Nanobody variants against an Acidobacteriota NusG-like protein

Target sequence: MYAATKPLPWFALRVRARSAKTTATLLGHKGYEWFLPLYKSKRRWSDRVKELELPLFPGYLFCRLDLDNRLPVLQTPGVVNIVGIGKTPIPLEDEEISAIQCIVKSGLSAQPWPFLQLGQQVRIDRGPLSGLEGIVVHLKSQHRLVVSIKLLERSVAVEIEAGWVMALRP

Starting nanobody: QVKLEESGGGLVQAGGSLRLSCAASGRTFSINLMGWFRQTPGKERELVAAISSSGGTAHYADSVKGRFTISRDNAKSTVYLQMNSLKPEDTAVYYCAAVRLDFGSQYWGPGTQVTVSS

Computed backbone of the complex, before any changes:
Amino acid sequence: MYAATKPLPWFALRVRARSAKTTATLLGHKGYEWFLPLYKSKRRWSDRVKELELPLFPGYLFCRLDLDNRLPVLQTPGVVNIVGIGKTPIPLEDEEISAIQCIVKSGLSAQPWPFLQLGQQVRIDRGPLSGLEGIVVHLKSQHRLVVSIKLLERSVAVEIEAGWVMALRP
Amino acid sequence: QVKLEESGGGLVQAGGSLRLSCAASGRTFSINLMGWFRQTPGKERELVAAISSSGGTAHYADSVKGRFTISRDNAKSTVYLQMNSLKPEDTAVYYCAAVRLDFGSQYWGPGTQVTVSS
């Protein structure tokens, strides 16, 4: 009997402003698995609506890496550091990253949210986010699921339908 | 700007317990992460445990999982390390560290000696 091979842990990279997409491309050329969660924001200007693609976690880019071989990541233009304490990077929870990936892949309306730790905890039972857990919030007759990356103390809210959550209360 | 002071170190027999405290003073706002490192002579400091300011994420070195518990009292700006089932290999100087992620600032205490006798 042998243990299954685990994927490398996820880490948060602090990146320079406006460099995240370029940095992610460079990491990809080096063979790293990266994740840059973006959302579309519509901004009204005097004569039109402009759609922007903005980071869900400004200043951060996520990357699976082997800590014993961290130097090529640190040498990549745009990378400031690997989030951690002292010289020790601290890995993120895989389930937190998977939740954000699911939200981005769903195409649902999502946005950065103030860090939220307390509230009604739910699991999504139906729809494109089925299996995700988070805190449900109610805003102007809409329901939102809030998920977080606790190490960064940052959250994301995604619009959901009430029928997707069997535990939601009126 | 931020001053860290450890306390609670000392001499203890194997199998015993100690509780380390690290009090932060000064400009303590926006500290995102605090933790404990330890160092033996001739080796680099190693992370023992870290905890987010919210207390929602705690991370431990494999060598201390199940024996050590990190906790935090944000009202007192203090982090604690409860060390149980101590072993001679836990003997080290233990350092407290704090991080402001958004500013890239890191702060260290002067360290406290923990000695575990056989």

The site spanned the target's Val83–Pro91 loop, a stretch from Lys150 to Arg154, and nearby Arg14 and Phe115. In the starting nanobody (numbered sequentially), Leu33, Phe37 and Val99 lay against target Ile85, CDR2 reached target Glu153, and CDR3 Asp102 paired with target Arg14 and Arg154. All structures and outcomes here were predictions, not laboratory measurements. Each variant was built on the best design so far, called the reference.

1. S53P+V99N. CDR2 Ser53 had hydrogen-bonded to target Glu153, and CDR3 Val99 had rested on target Ile85. Once these mutations were introduced, the nanobody became a tighter predicted binder and the new reference. Pro53 packed against target Glu153, whose hydrogen bond passed to binder Ser54. Asn99 stayed on target Ile85 and bonded to the backbone of Gly84 and Gly86. Those bonds or a stiffer CDR2 may have helped.

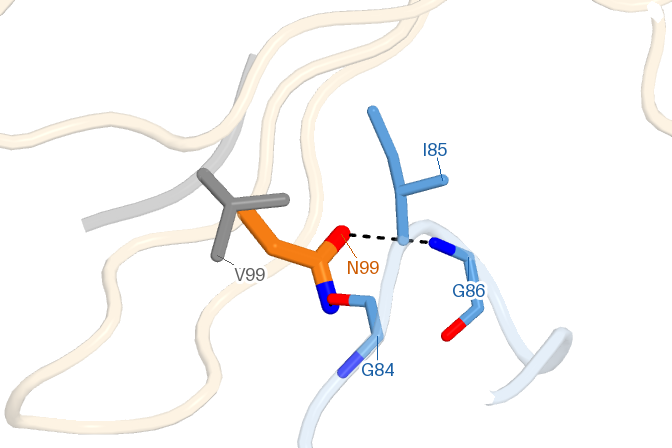
V99N beside target Gly84, Ile85 and Gly86, with the old side chain gray, the new one orange and target residues blue. The close-ups each come from a single predicted structure, whose polar contacts are dashed; the text counts only contacts that most of the models share.

2. D102E+F103T. In the reference, CDR3 Asp102 only grazed target Arg14, and Phe103 had no stable partner. The pair pushed predicted binding upward and was carried forward. Glu102 formed salt bridges with target Arg14 and Arg154, plus a backbone hydrogen bond to Arg14, while Thr103's backbone bonded to target Asn81. Glutamate's extra carbon probably improved its reach, though neither mutation was tested alone.

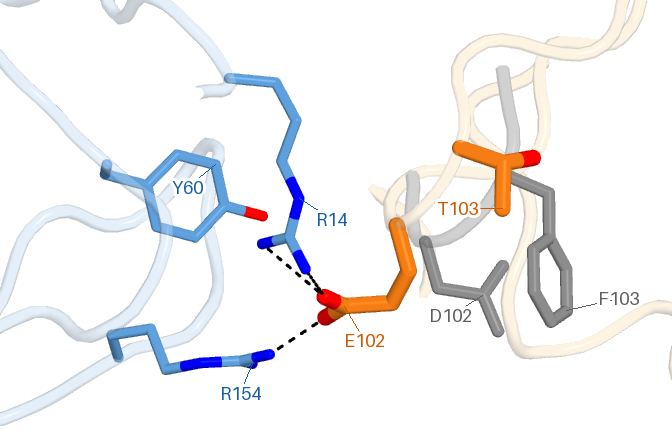
D102E+F103T with target Arg14, Tyr60 and Arg154.

3. G35V+G55H. CDR1 Gly35 had brushed target Ile85, and CDR2 Gly55 had been at the edge of target Glu153. This variant was predicted to bind far more loosely than the reference and was dropped. No reliable complex emerged. Either glycine may have provided clearance or a backbone shape that a larger residue could not.

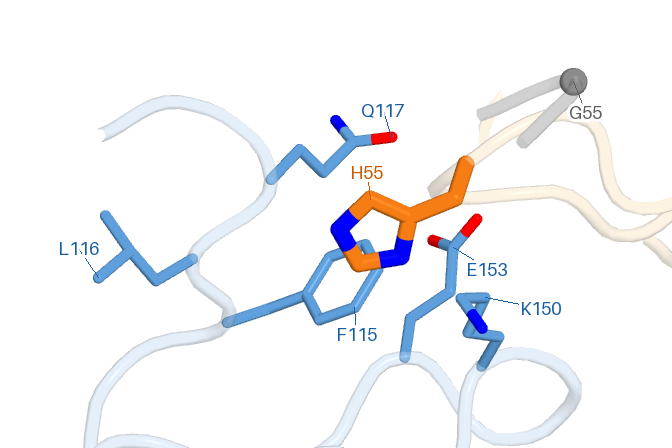
G55H overlaid on the earlier pose, near target Gln117, Lys150 and Glu153.

4. L33F+S54T. CDR1 Leu33 had packed against target Gly84 and Leu151, while CDR2 Ser54 had hydrogen-bonded to target Gln117 and Glu153. With these mutations, predicted binding came out much weaker, so the reference stayed. The nanobody's placement was uncertain. An aromatic ring at 33 or a branch next to the backbone at 54 may have fitted poorly.

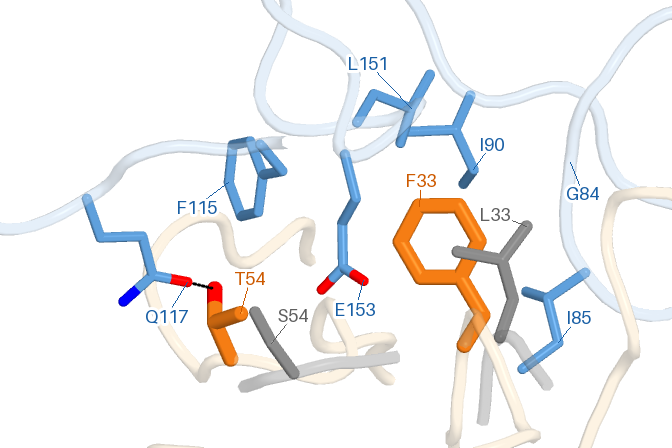
L33F+S54T with target Gly84, Ile85, Gln117, Leu151 and Glu153.

5. L33Y+S54Q. Again Leu33, on target Gly84 and Leu151, was replaced along with Ser54, the partner of target Gln117 and Glu153. The nanobody became a far weaker predicted binder and was discarded. Tyr33 lay on target Ile85 and Leu151. Gln54 kept the backbone bond to target Glu153 but lost serine's side-chain bonds, and binder Asn99 let go of target Gly86. The larger side chains probably disturbed both patches.

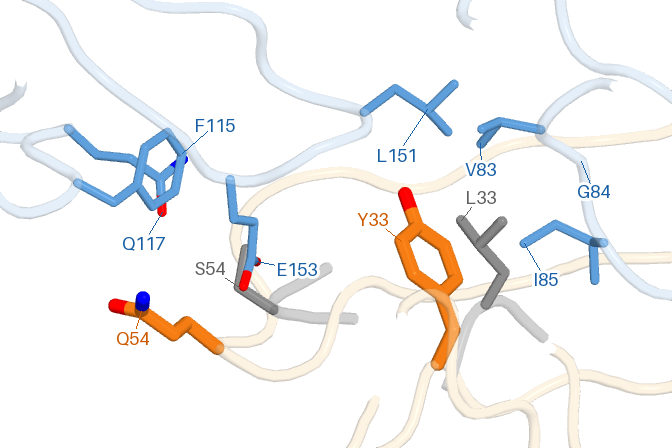
L33Y+S54Q with target Gly84, Ile85, Gln117, Leu151 and Glu153.

6. G56S+N99A. CDR2 Gly56 had made only glancing contact with target Gln117 and Lys150. Asn99 had touched target Ile85 and bonded to the backbone on either side. These mutations moved predicted binding upward, giving a new reference. Ser56 packed against target Lys150, Ala99 stayed on target Ile85, and binder Leu33 regained contact with Ile85. Asparagine's hydrogen bonds thus seemed dispensable, and a smaller residue may have let the target loop settle better.

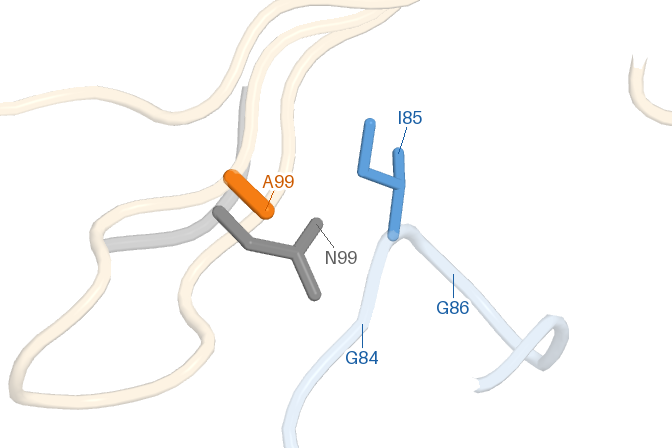
N99A beside target Gly84, Ile85 and Gly86.

7. L33S+S52T. Leu33 had spanned target Gly84, Ile85 and Leu151, and CDR2 Ser52 had touched target Leu151. The variant bound far more loosely in the prediction and was set aside. Thr52 added a hydrogen bond to target Glu153, but Ser33 reached only target Ile85, and binder Leu101 left target Leu152. The lost hydrophobic packing likely outweighed the polar gain.

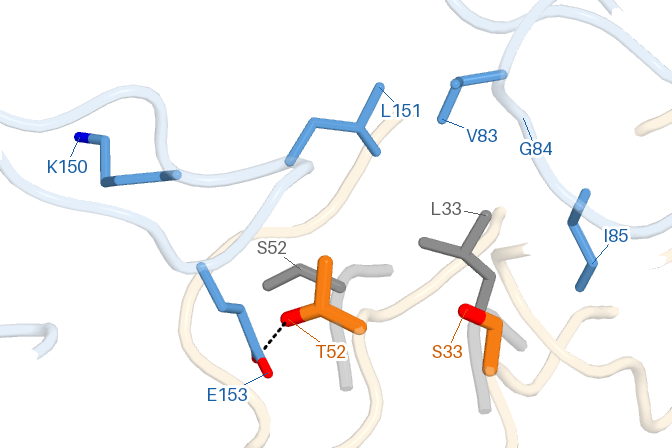
L33S+S52T with target Gly84, Ile85, Leu151 and Glu153.

8. S54N+Q106N. Ser54 had bonded to target Gln117 and Glu153, and CDR3 Gln106 to the backbone of target Gly86. Predicted binding came out about equal to that of the reference, which was retained. Asn54 kept the bond to target Gln117 and the backbone bond to Glu153, while Asn106 merely packed against target Gly86. Asparagine apparently preserved enough of serine's role.

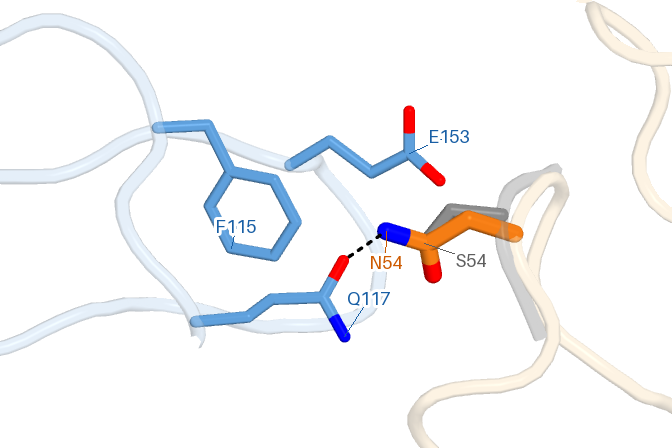
S54N with target Phe115, Gln117 and Glu153.

9. L33V+A99P. Leu33 had covered target Gly84, Ile85 and Leu151, and Ala99 had sat on target Ile85. Once both were replaced, the nanobody became a much weaker predicted binder and was not kept. It shifted on the target: Val33 met target Ile90 and Leu151, and Pro99 hardly reached the loop. Valine's shorter reach or proline's constrained backbone may have unseated it.

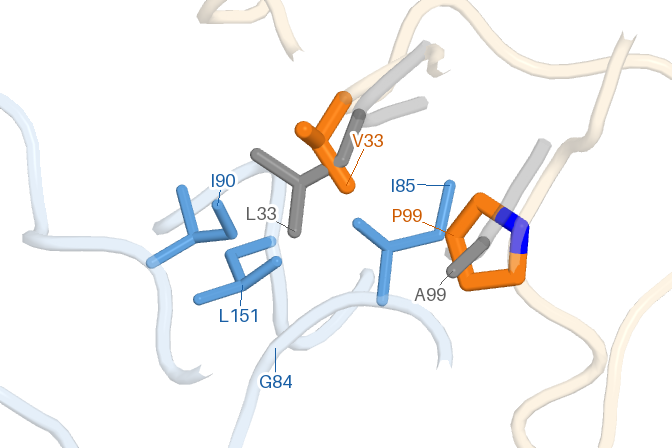
L33V+A99P with the old binder overlaid on the new pose, near target Gly84, Ile85, Ile90 and Leu151.

10. T57Q+A98F. CDR2 Thr57 had rested on target Lys150 and Leu151, and CDR3 Ala98 had skimmed target Ile85. The pair pushed predicted binding downward, leaving the reference unchanged. Gln57 gave up threonine's contacts to hydrogen-bond with target Glu93, and Phe98 found no lasting partner. A probably exposed polar bond may have been a poor trade for that packing.

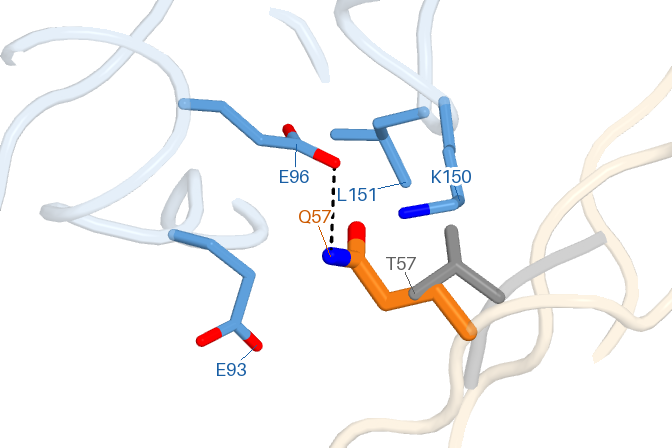
T57Q with target Glu93, Lys150 and Leu151.

11. S54P+E102L. Ser54 had bonded to target Gln117 and Glu153, and Glu102 had paired with target Arg14 and Arg154. This variant was expected to bind far more loosely and was dropped. It had no dependable docked position. Proline cannot donate hydrogen bonds and leucine carries no charge, so both polar anchors were presumably lost.

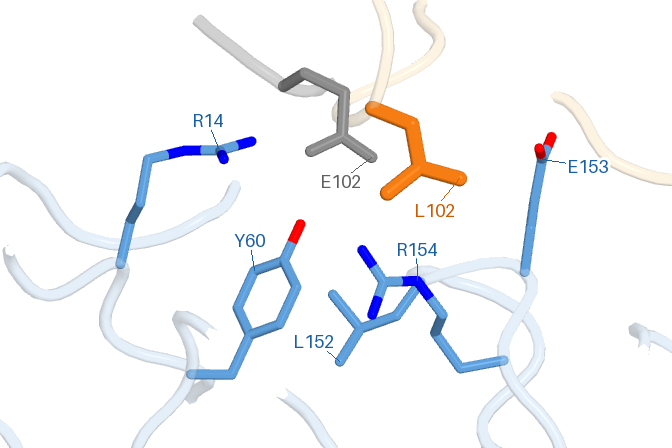
E102L with target Arg14, Tyr60 and Arg154.

12. L101V+E102F. CDR3 Leu101 had packed against target Leu152, next to Glu102's salt bridges with target Arg14 and Arg154. With these mutations, predicted binding came out weaker, and the reference stood. Val101 touched target Val83 instead. Phe102 kept the backbone bond to target Arg14 and leaned on target Tyr60, which perhaps only partly made up for the lost charge pairing.

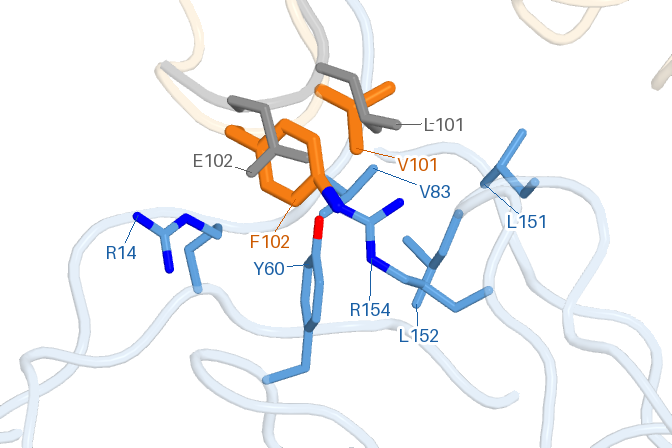
L101V+E102F with target Arg14, Tyr60, Val83, Leu152 and Arg154.

13. G35D+E102Y. Gly35 had lain just within reach of target Ile85, and Glu102 had engaged target Arg14 and Arg154. The nanobody became a far weaker predicted binder and was discarded. No trustworthy binding mode was found. Tyrosine could not form the salt bridges, but the similar Phe102 variant had still docked, which cast suspicion on placing aspartate's charge beside hydrophobic target Ile85.

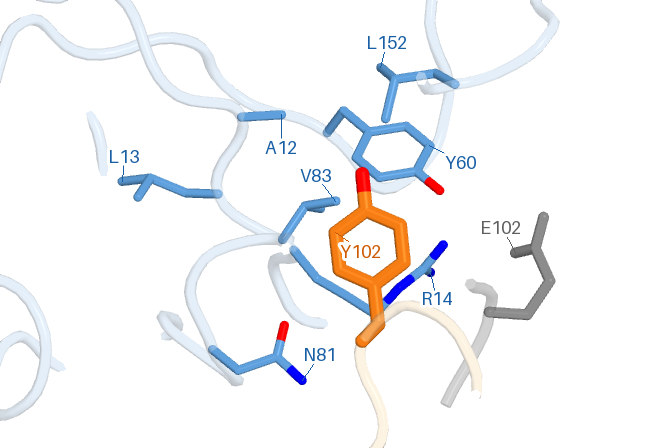
E102Y overlaid on the earlier pose, near target Arg14, Tyr60 and Asn81.

14. A99I+R100V. Ala99 had touched target Ile85, while CDR3 Arg100 had no persistent contact. These mutations drove predicted binding sharply downward and were not kept. Ile99 still met target Ile85 and Val100 remained unengaged, although binder Leu33 lost target Leu151. Crowding by isoleucine was possible, but the contacts did not explain so large a drop.

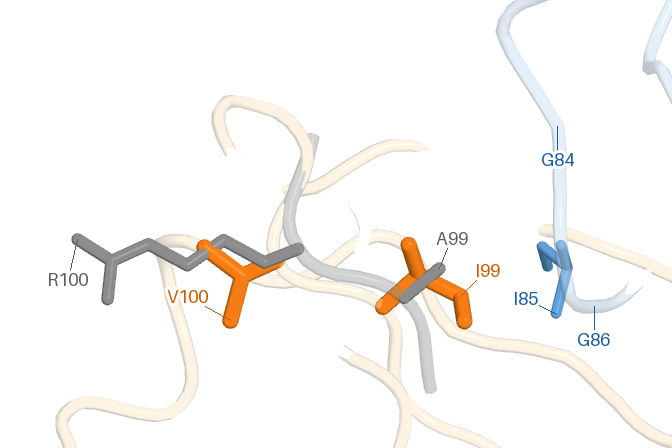
A99I+R100V beside target Gly84, Ile85 and Gly86.

15. S54D+S56D. Ser54 had bonded to target Gln117 and Glu153, and Ser56 had lain against target Lys150. The variant was predicted to bind far more loosely and was dropped. It could not be placed with confidence. The added negative charges probably repelled target Glu153, despite the nearby Lys150, consistent with uncharged Asn54 having been tolerated.

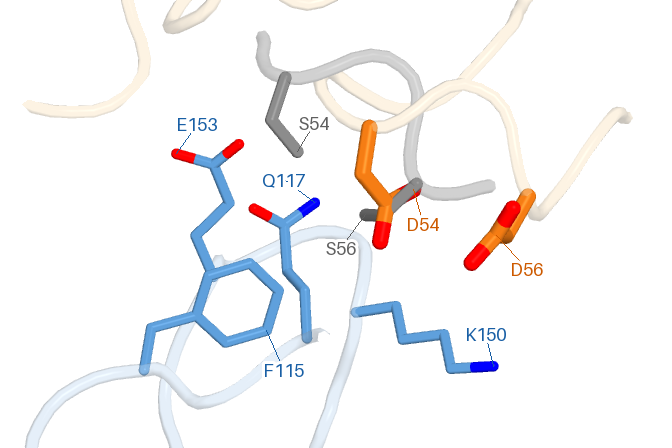
S54D+S56D with target Gln117, Lys150 and Glu153.

Variant 6 was the best design, carrying S53P+G56S+V99A+D102E+F103T relative to the start. It had a confidently modelled interface and far stronger predicted binding than the starting nanobody.

Final sequence: QVKLEESGGGLVQAGGSLRLSCAASGRTFSINLMGWFRQTPGKERELVAAISPSGSTAHYADSVKGRFTISRDNAKSTVYLQMNSLKPEDTAVYYCAAARLETGSQYWGPGTQVTVSS

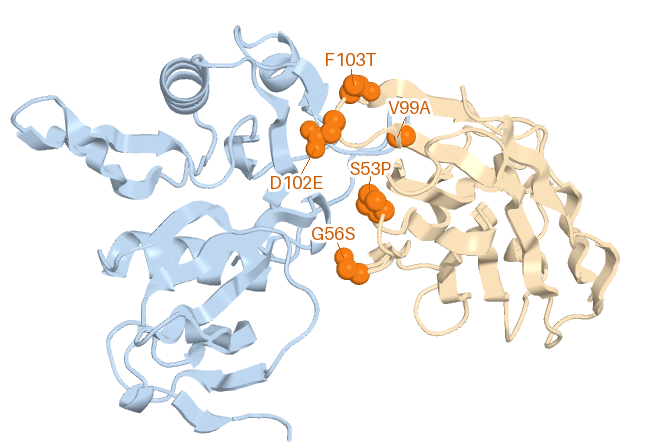
The final complex, with the target pale blue, the binder pale orange and side chains that differ from the start as orange spheres.

Since mutations came in pairs, the preferences at single positions remained inferences. Around target Ile85 and Leu151, the predictions favored close hydrophobic packing: leucine at binder position 33, a small residue at 99 and glycine at 35. Binder Phe37, Leu47, Ala50 and His59 covered more of the target loop, and Leu101 met target Leu152. Near target Gln117, Lys150 and Glu153, they favored a compact, uncharged CDR2, with Pro53, serine or asparagine at 54, Ser56 and Thr57. Facing target Arg14 and Arg154, they favored glutamate at binder position 102.

The predictions argued against aromatic or shorter replacements for binder Leu33, side chains at 35, proline or isoleucine at 99, acidic residues near target Glu153, and loss of the negative charge at 102. New hydrogen bonds did not appear to repay lost packing against target Leu151 and its neighbors.